Editing a minibinder against a VapC family toxin

How can a small helical protein grip a surface where nonpolar side chains lie among acidic groups and exposed loop backbone? Covering the nonpolar parts releases water favorably, but burying a polar group is costly unless it finds a new partner. That is the problem posed by this site on a VapC family toxin from an alphaproteobacterial type II toxin-antitoxin system.

Target sequence: MYFDGTTLITLLADPDRAAAALVGAHRRFTSPLAVIEVLAARPDAGVTEFLDAQGIELRDMPPAHRLVEFAQAEGGADVGRLLHGACAAYYEAEVFVLPPQV

Starting binder, 64 residues with two helices: MAALIASLIPGATEQANGLAAEARRKAEGGENSKKIRRQLRRQAKRFIRETIEPLEEELEEVLS

Here is the predicted structure of the unmutated complex.
């Protein structure tokens, strides 16, 4: 399961929701891009500590040529969406979708 | 996808890997002071403004 930056920011802001939402998530990982997005949005949050506590692995960005290939196949101008999608695809993982609030 | 995108993405990935690794090293070394967190935030915001946003602008120009 790949966690993008928006998801990490939301989970950091709501620990009870995070605990409930992660119960069924396995093989959890994220990327440097997501960490950067958290650092920009939540500078006082312990993103590294959160990843360790939740068992979310930090993996490297895919090789650049694989990102280019993904962007060419998917298209669109939303670079964040393209790069997060490329991360999930490279590691052959599904993107974690946070369940809607009650 | 334009050749411009292919030329910009390698730099972006190297910068992203480096910044996240620095953040992890600082946290693991116990160097998680306000000064370090502020520096990391500044670097993260600069990366988004100077790397990600220009890529989006170029893509919109090519696709429009």
């Amino acid at each position: 399961m790949y966690f993008d930056g928006t998801t990490l920011i939301t989970l950091l802001a709501d620990p009870d929701r995070a605990a409930a939402a992660l119960v069924g998530a396995h093989r959890r990982f994220t990327s440097p891009l997501a960490v950067i997005e958290v650092l920009a949005a939540r500078p006082d949050a312990g993103v590294t500590e959160f990843l360790d506590a939740q068992g979310i692995e930090l993996r490297d960005m895919p090789p650049a040529h694989r990102l280019v290939e993904f962007a060419q196949a998917e298209g669109g101008a939303d670079v964040g969406r393209l790069l997060h999608g490329a991360c999930a695809a490279y590691y052959e993982a599904e993107v974690f979708v946070l369940p809607p609030q009650v | 996808m334009a050749a411009l995108i292919a030329s910009l993405i390698p730099g972006a990935t190297e910068q992203a890997n480096g910044l996240a690794a620095e953040a992890r090293r600082k946290a693991e070394g116990g160097e998680n002071s306000k000064k370090i967190r502020r520096q990391l935030r500044r670097q993260a915001k600069r990366f988004i403004r100077e790397t990600i946003e220009p890529l989006e602008e170029e893509l919109e120009e090519v696709l429009s």

All structures and binding effects here are computed, not measured, and may be mistaken. Each step applies one or two edits to the current lead, the best binder so far, and is judged against it.

1. M1T with A44L is predicted to be very harmful. In the starting binder, Met1 lies against the target's Ala71 and Gln72, while Ala44, in the second helix, nestles among the target's Ile36, Leu39 and Ala40. The variant cannot be placed reliably on the target. Leucine may be too large for the space that alanine fills, although the paired edits cannot be judged separately. Both are dropped.

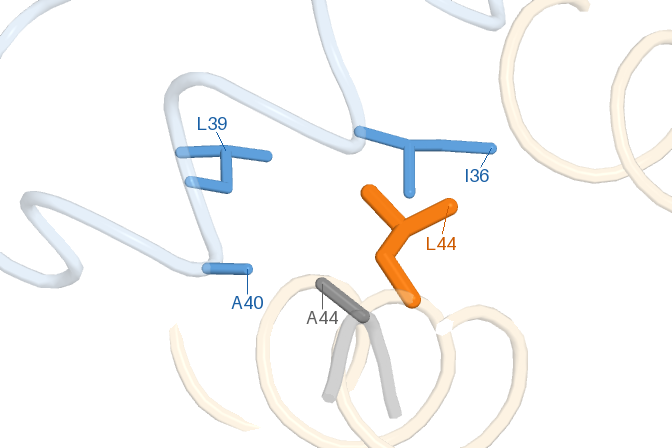
A44L beside target Ile36, Leu39 and Ala40, with the old side chain in gray, the new one in orange and target residues in blue. Each close-up shows one of several predicted models, with close polar atoms joined by dashes; a bond that most other predictions lack is treated as absent in the text.

2. L59A with L63K leaves predicted binding essentially unchanged. Near the end of the binder's second helix, Ala59 still reaches target Ala77, whereas Lys63 gives up the leucine's contact with target Gly76 and Ala77. Large nonpolar side chains appear dispensable here, but with nothing gained, the starting design remains the current lead.

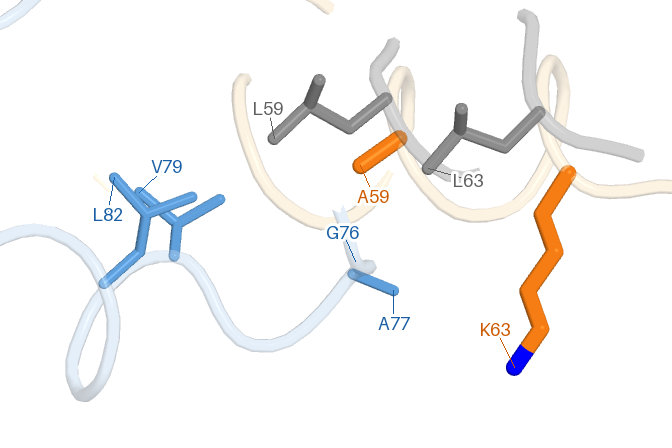
L59A and L63K with target Gly76, Ala77, Val79 and Leu82.

3. A16K with R41Q is predicted to diminish binding sharply. Binder Ala16, in the first helix, grazes target Pro32, Ile36 and Met61, and binder Arg41 hydrogen-bonds to the backbone of target Ala40. No dependable bound arrangement emerges after the edits. Forcing a charge into nonpolar surroundings could be responsible, as could shortening the hydrogen-bond donor. Neither edit is kept.

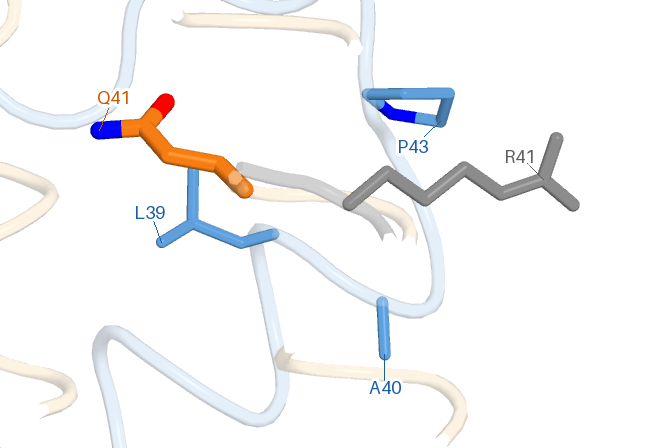
R41Q, with the variant laid onto the earlier design's pose, near target Leu39, Ala40 and Pro43.

4. A2M with L63N is predicted to boost binding. Binder Met2 reaches target Gln72, where alanine had no lasting contact. At the binder's other end, Asn63 stays against target Gly76 and adds a hydrogen bond to its backbone, something a leucine side chain cannot do. Either gain could explain the result, and both edits enter the current lead.

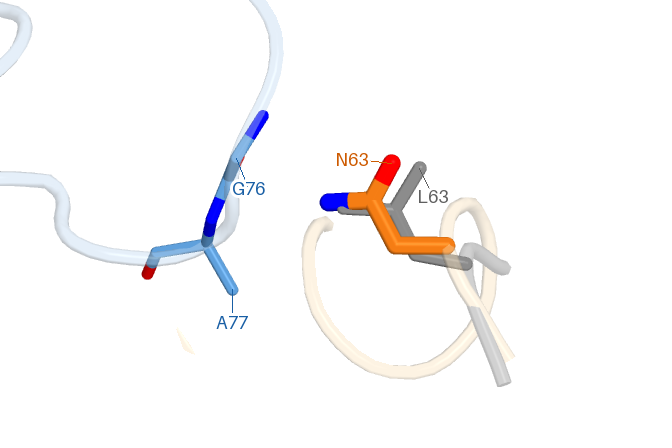
L63N beside target Gly76 and Ala77.

5. A27S is predicted to be harmless, with no clear gain. Binder Ala27, late in the first helix, only brushes target Thr48 and Glu49, while the serine hydrogen-bonds to both. Such bonds may do little more than replace those that the same groups made with water. The current lead keeps alanine.

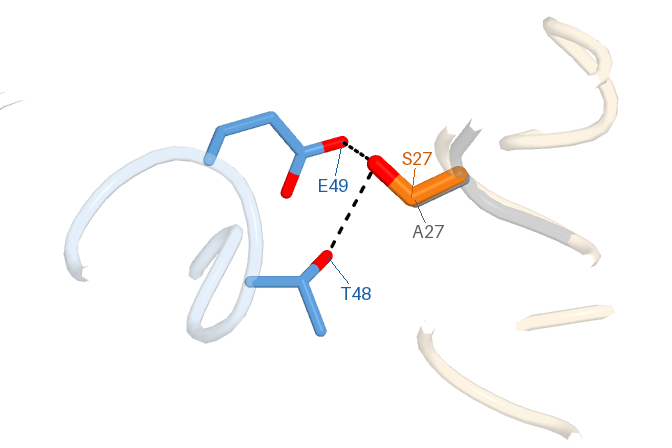
A27S beside target Thr48 and Glu49.

6. With A16I and R41N, predicted binding is greatly reduced. Binder Ile16 presses on target Pro32, Leu33, Ile36 and Met61, and binder Asn41 bonds to the backbone of target Leu39 as well as Ala40. However, binder Asn17 loses its hydrogen bond to the backbone of target Met61. Isoleucine may prop the helix away from the surface, though the edit at 41 could also contribute. Added contacts need not mean a better fit, and the pair is discarded.

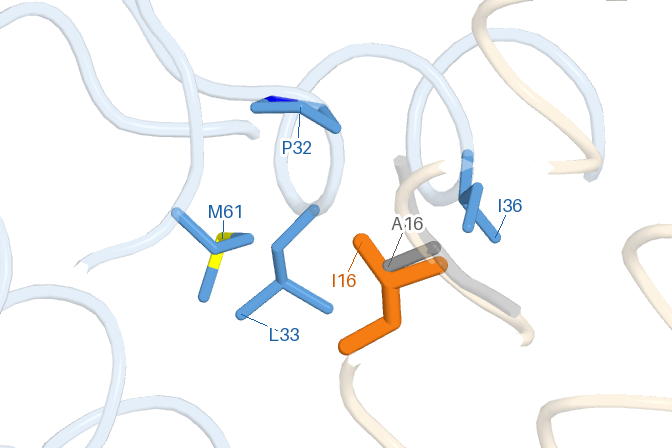
A16I among target Pro32, Leu33, Ile36 and Met61.

7. A16G alone is predicted to be very harmful. Without the methyl group that skims target Pro32, Ile36 and Met61, the binder has no convincing placement. Glycine probably loosens the helix and leaves a gap. Taken with the lysine and isoleucine variants, this suggests that position 16 needs a small, helix-favoring side chain, and alanine stays.

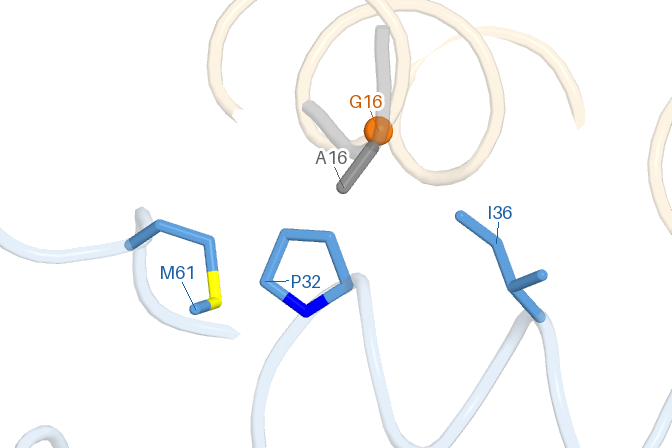
A16G with target Pro32, Ile36 and Met61.

8. R24S with A27G is predicted to diminish binding. In the current lead, Arg24 of the first helix forms a salt bridge with target Asp52. Serine loses that pairing and only grazes target Thr48 and Leu58, while binder Gly27 has no lasting contact. Both new residues also favor helices less than the old ones, which may add to the cost. The edits are set aside.

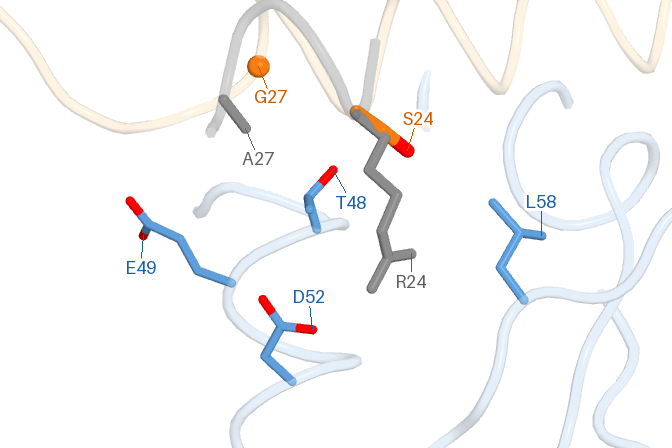
R24S and A27G with target Thr48, Glu49, Asp52 and Leu58.

9. After L19A and A27S, predicted binding is greatly reduced. Binder Ser27 again bonds to target Glu49, and since that edit alone is neutral in step 5, suspicion falls on L19A. Binder Ala19 still touches target Ile36, but presumably covers this nonpolar side chain less well than leucine does. The current lead stands.

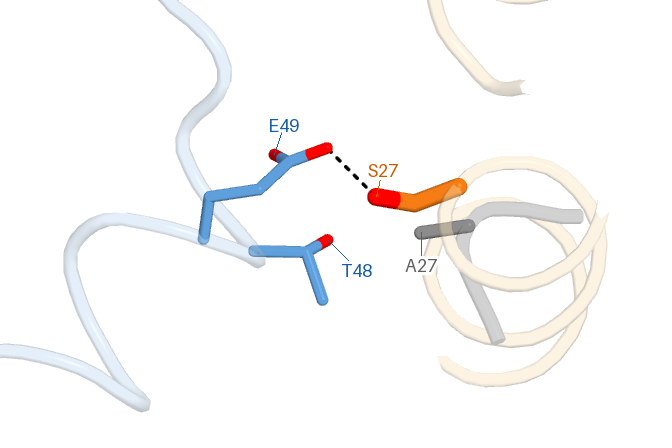
A27S near target Thr48 and Glu49.

10. I48V is predicted to be harmful. Binder Ile48, in the middle of the second helix, rests on target Ile36, and valine, one carbon smaller, no longer holds that contact. This position seems to need enough reach to cross the gap, so valine is not adopted.

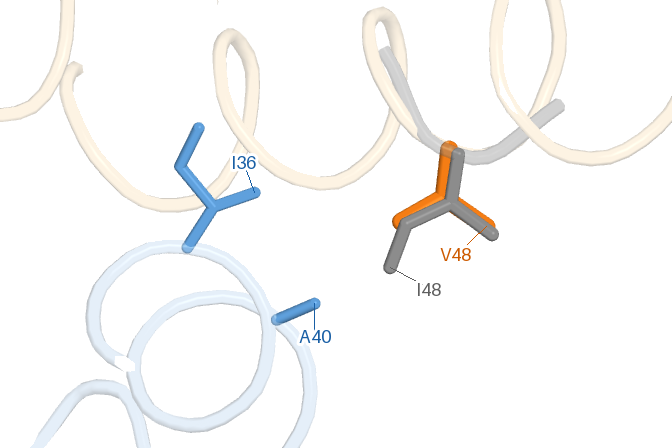
I48V with target Ile36 and Ala40.

11. P10S is predicted to be helpful. Binder Pro10 sits against target Ala64, whereas serine scarcely meets it. Elsewhere, binder Ala16 settles onto target Pro32 and binder Ala6 leaves target Val68. Proline interrupts a helix's backbone hydrogen bonding, so removing it may let the first helix seat better. Ser10 joins the current lead.

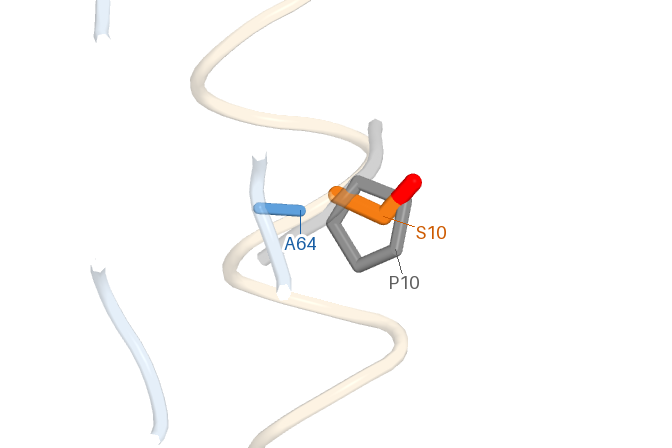
P10S beside target Ala64.

12. With A27I and I48K, predicted binding is reduced. Binder Ile27 lies on target Thr48, as alanine does. Binder Lys48 grazes target Ala40 but loses the isoleucine's light contact with target Ile36, and binder Glu28 comes close to the like-charged target Asp52. That repulsion, or lysine's poor match to a nonpolar patch, may explain the decline. Neither edit carries forward.

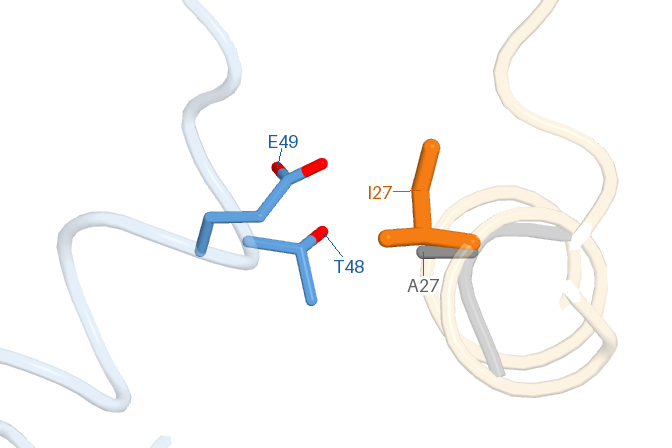
A27I beside target Thr48 and Glu49.

13. A20L with L55I is predicted to diminish binding. Binder Leu20 keeps alanine's contacts with target Pro32 and Val35 and extends to target Leu58, while binder position 55 stays on target Val79. Meanwhile, binder Ala16 eases off target Pro32, and binder Asn32 loses its hydrogen bond to target Glu49. Extra bulk at 20 may lift the first helix, but its effect is not isolated. Both edits are dropped.

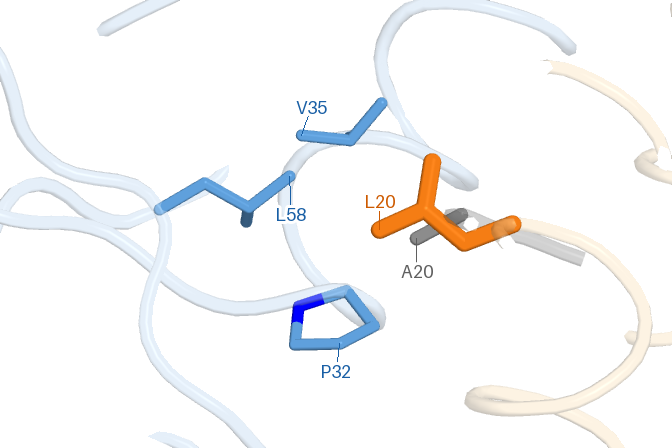
A20L with target Pro32, Val35 and Leu58.

14. S10V with L19W is predicted to be very harmful. The variant has no trustworthy position on the target, so its contacts cannot be read. Tryptophan may be too bulky where binder Leu19 meets target Ile36, and valine, which branches close to the backbone, may fit poorly near target Ala64. The current lead is retained.

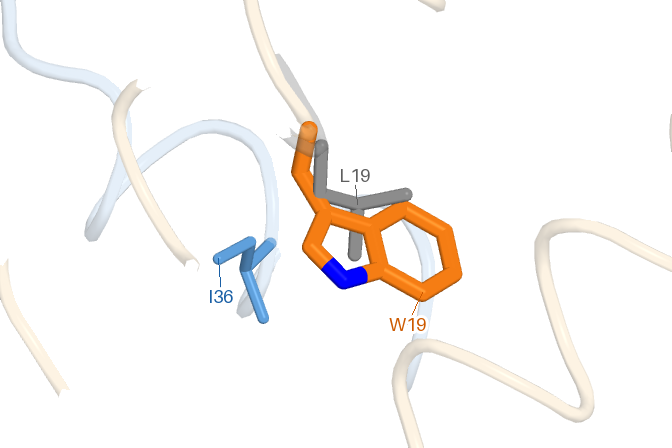
L19W beside target Ile36.

15. With T13V and I48F, predicted binding is improved. Binder Val13 replaces threonine's hydroxyl with a methyl group, staying on target Met61 and trading target Leu67 for Ala64. Where binder Ile48 only skims the surface, phenylalanine spreads across target Leu33, Ile36, Glu37 and Ala40. This fits the need for reach suggested by step 10, although either edit may supply the benefit. Both pass into the current lead.

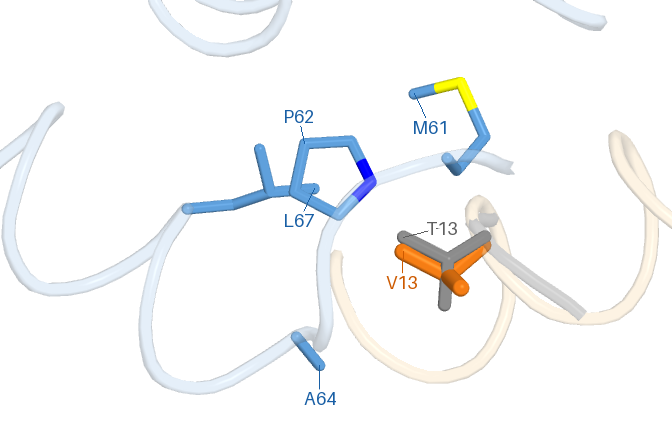
T13V with target Met61, Pro62, Ala64 and Leu67.

16. G29A with E57R is predicted to boost binding. Neither binder position holds a contact with the target before or after, so the interface offers no direct explanation. Alanine may steady the end of the first helix, and exchanging glutamate for arginine may suit an acidic target from a distance. Both edits are kept.

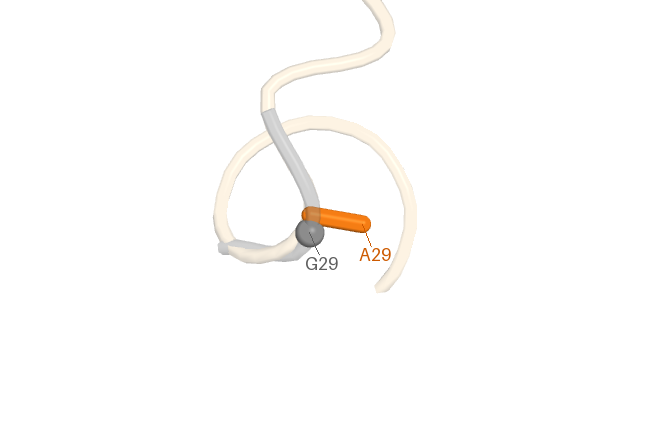
G29A, with no target residue close enough to be drawn.

17. K45S with L55R is predicted to diminish binding severely. Binder position 45 brushes target Ala40 with either side chain, but binder Arg55 abandons the leucine's contact with target Val79. Binder Glu56 gains a bond to the backbone of that valine yet approaches the like-charged target Asp78, and binder Arg41 loses its bond to target Ala40. Lost nonpolar packing at 55 is a plausible cause, though unproven. The pair is discarded.

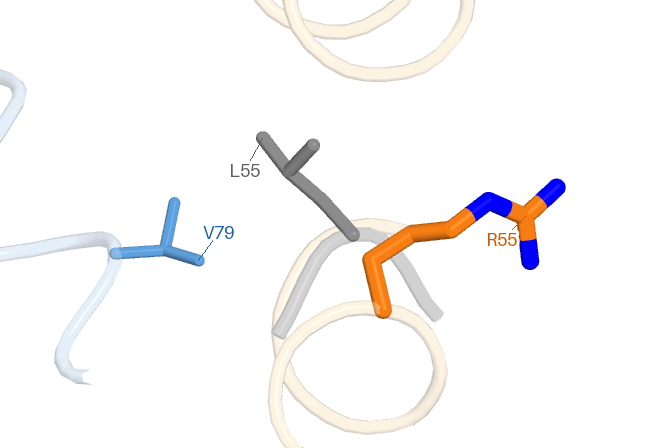
L55R near target Val79.

18. M1S with Q43K is predicted to be helpful. Neither the binder's first residue nor its position 43, in the second helix, engages the target in either version, so contacts do not account for the gain. Less exposed nonpolar surface or added positive charge might contribute. Both edits are adopted.

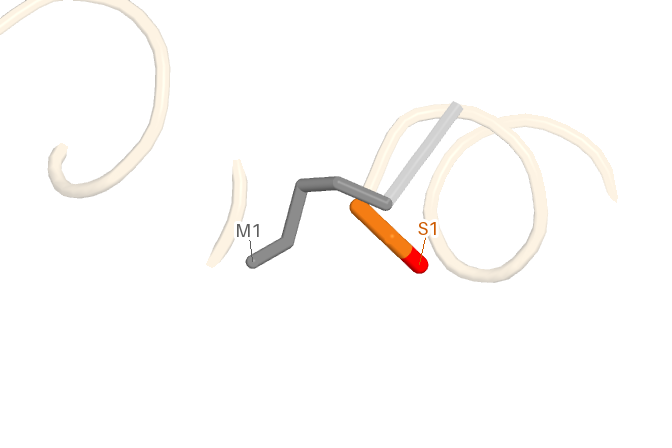
M1S, with no target residue close enough to be drawn.

The best design overall carries M1S, A2M, P10S, T13V, G29A, Q43K, I48F, E57R and L63N. Its predicted binding is greatly improved over the start, and its interface is modelled with confidence.

Final sequence: SMALIASLISGAVEQANGLAAEARRKAEAGENSKKIRRQLRRKAKRFFRETIEPLERELEEVNS

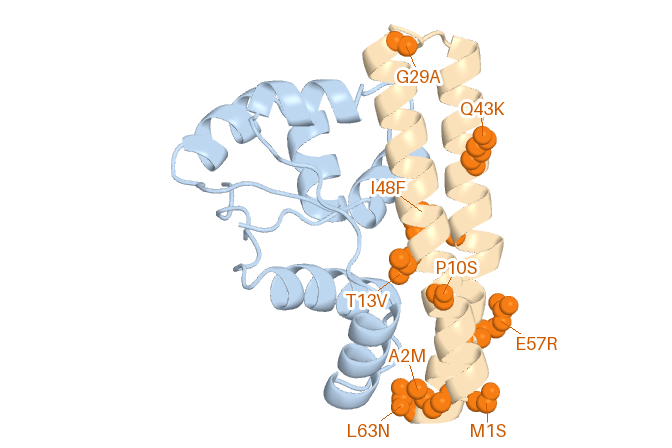
The final complex, with the target in pale blue, the binder in pale orange and side chains that differ from the start as orange spheres.

The predictions favor a binder that covers the target's nonpolar surface around Ile36 with side chains of matched size. Binder positions 16, 20 and 44 lie close to that surface and fare best as alanine. Longer nonpolar groups suit the surrounding positions, as with the binder's Leu19, Phe47 and Phe48. Binder Ile9 and Val13 extend the cover over target Met61 to Val68, while binder Ile52 and Leu55 meet target Val79.

At the edges, the favored design bonds to exposed target backbone: binder Asn17 to target Met61, binder Arg41 to target Ala40, and binder Asn63 to target Gly76. It also keeps the binder's Arg24 and pairs its Arg37 with target Asp44. Steadier helices and extra positive charge away from the interface may help. The predictions, many drawn from paired edits, argue against bulk at the close-fitting alanines, smaller side chains at 19 or 48, tryptophan at 19, charges facing the nonpolar patches, and glycine or proline within the first helix.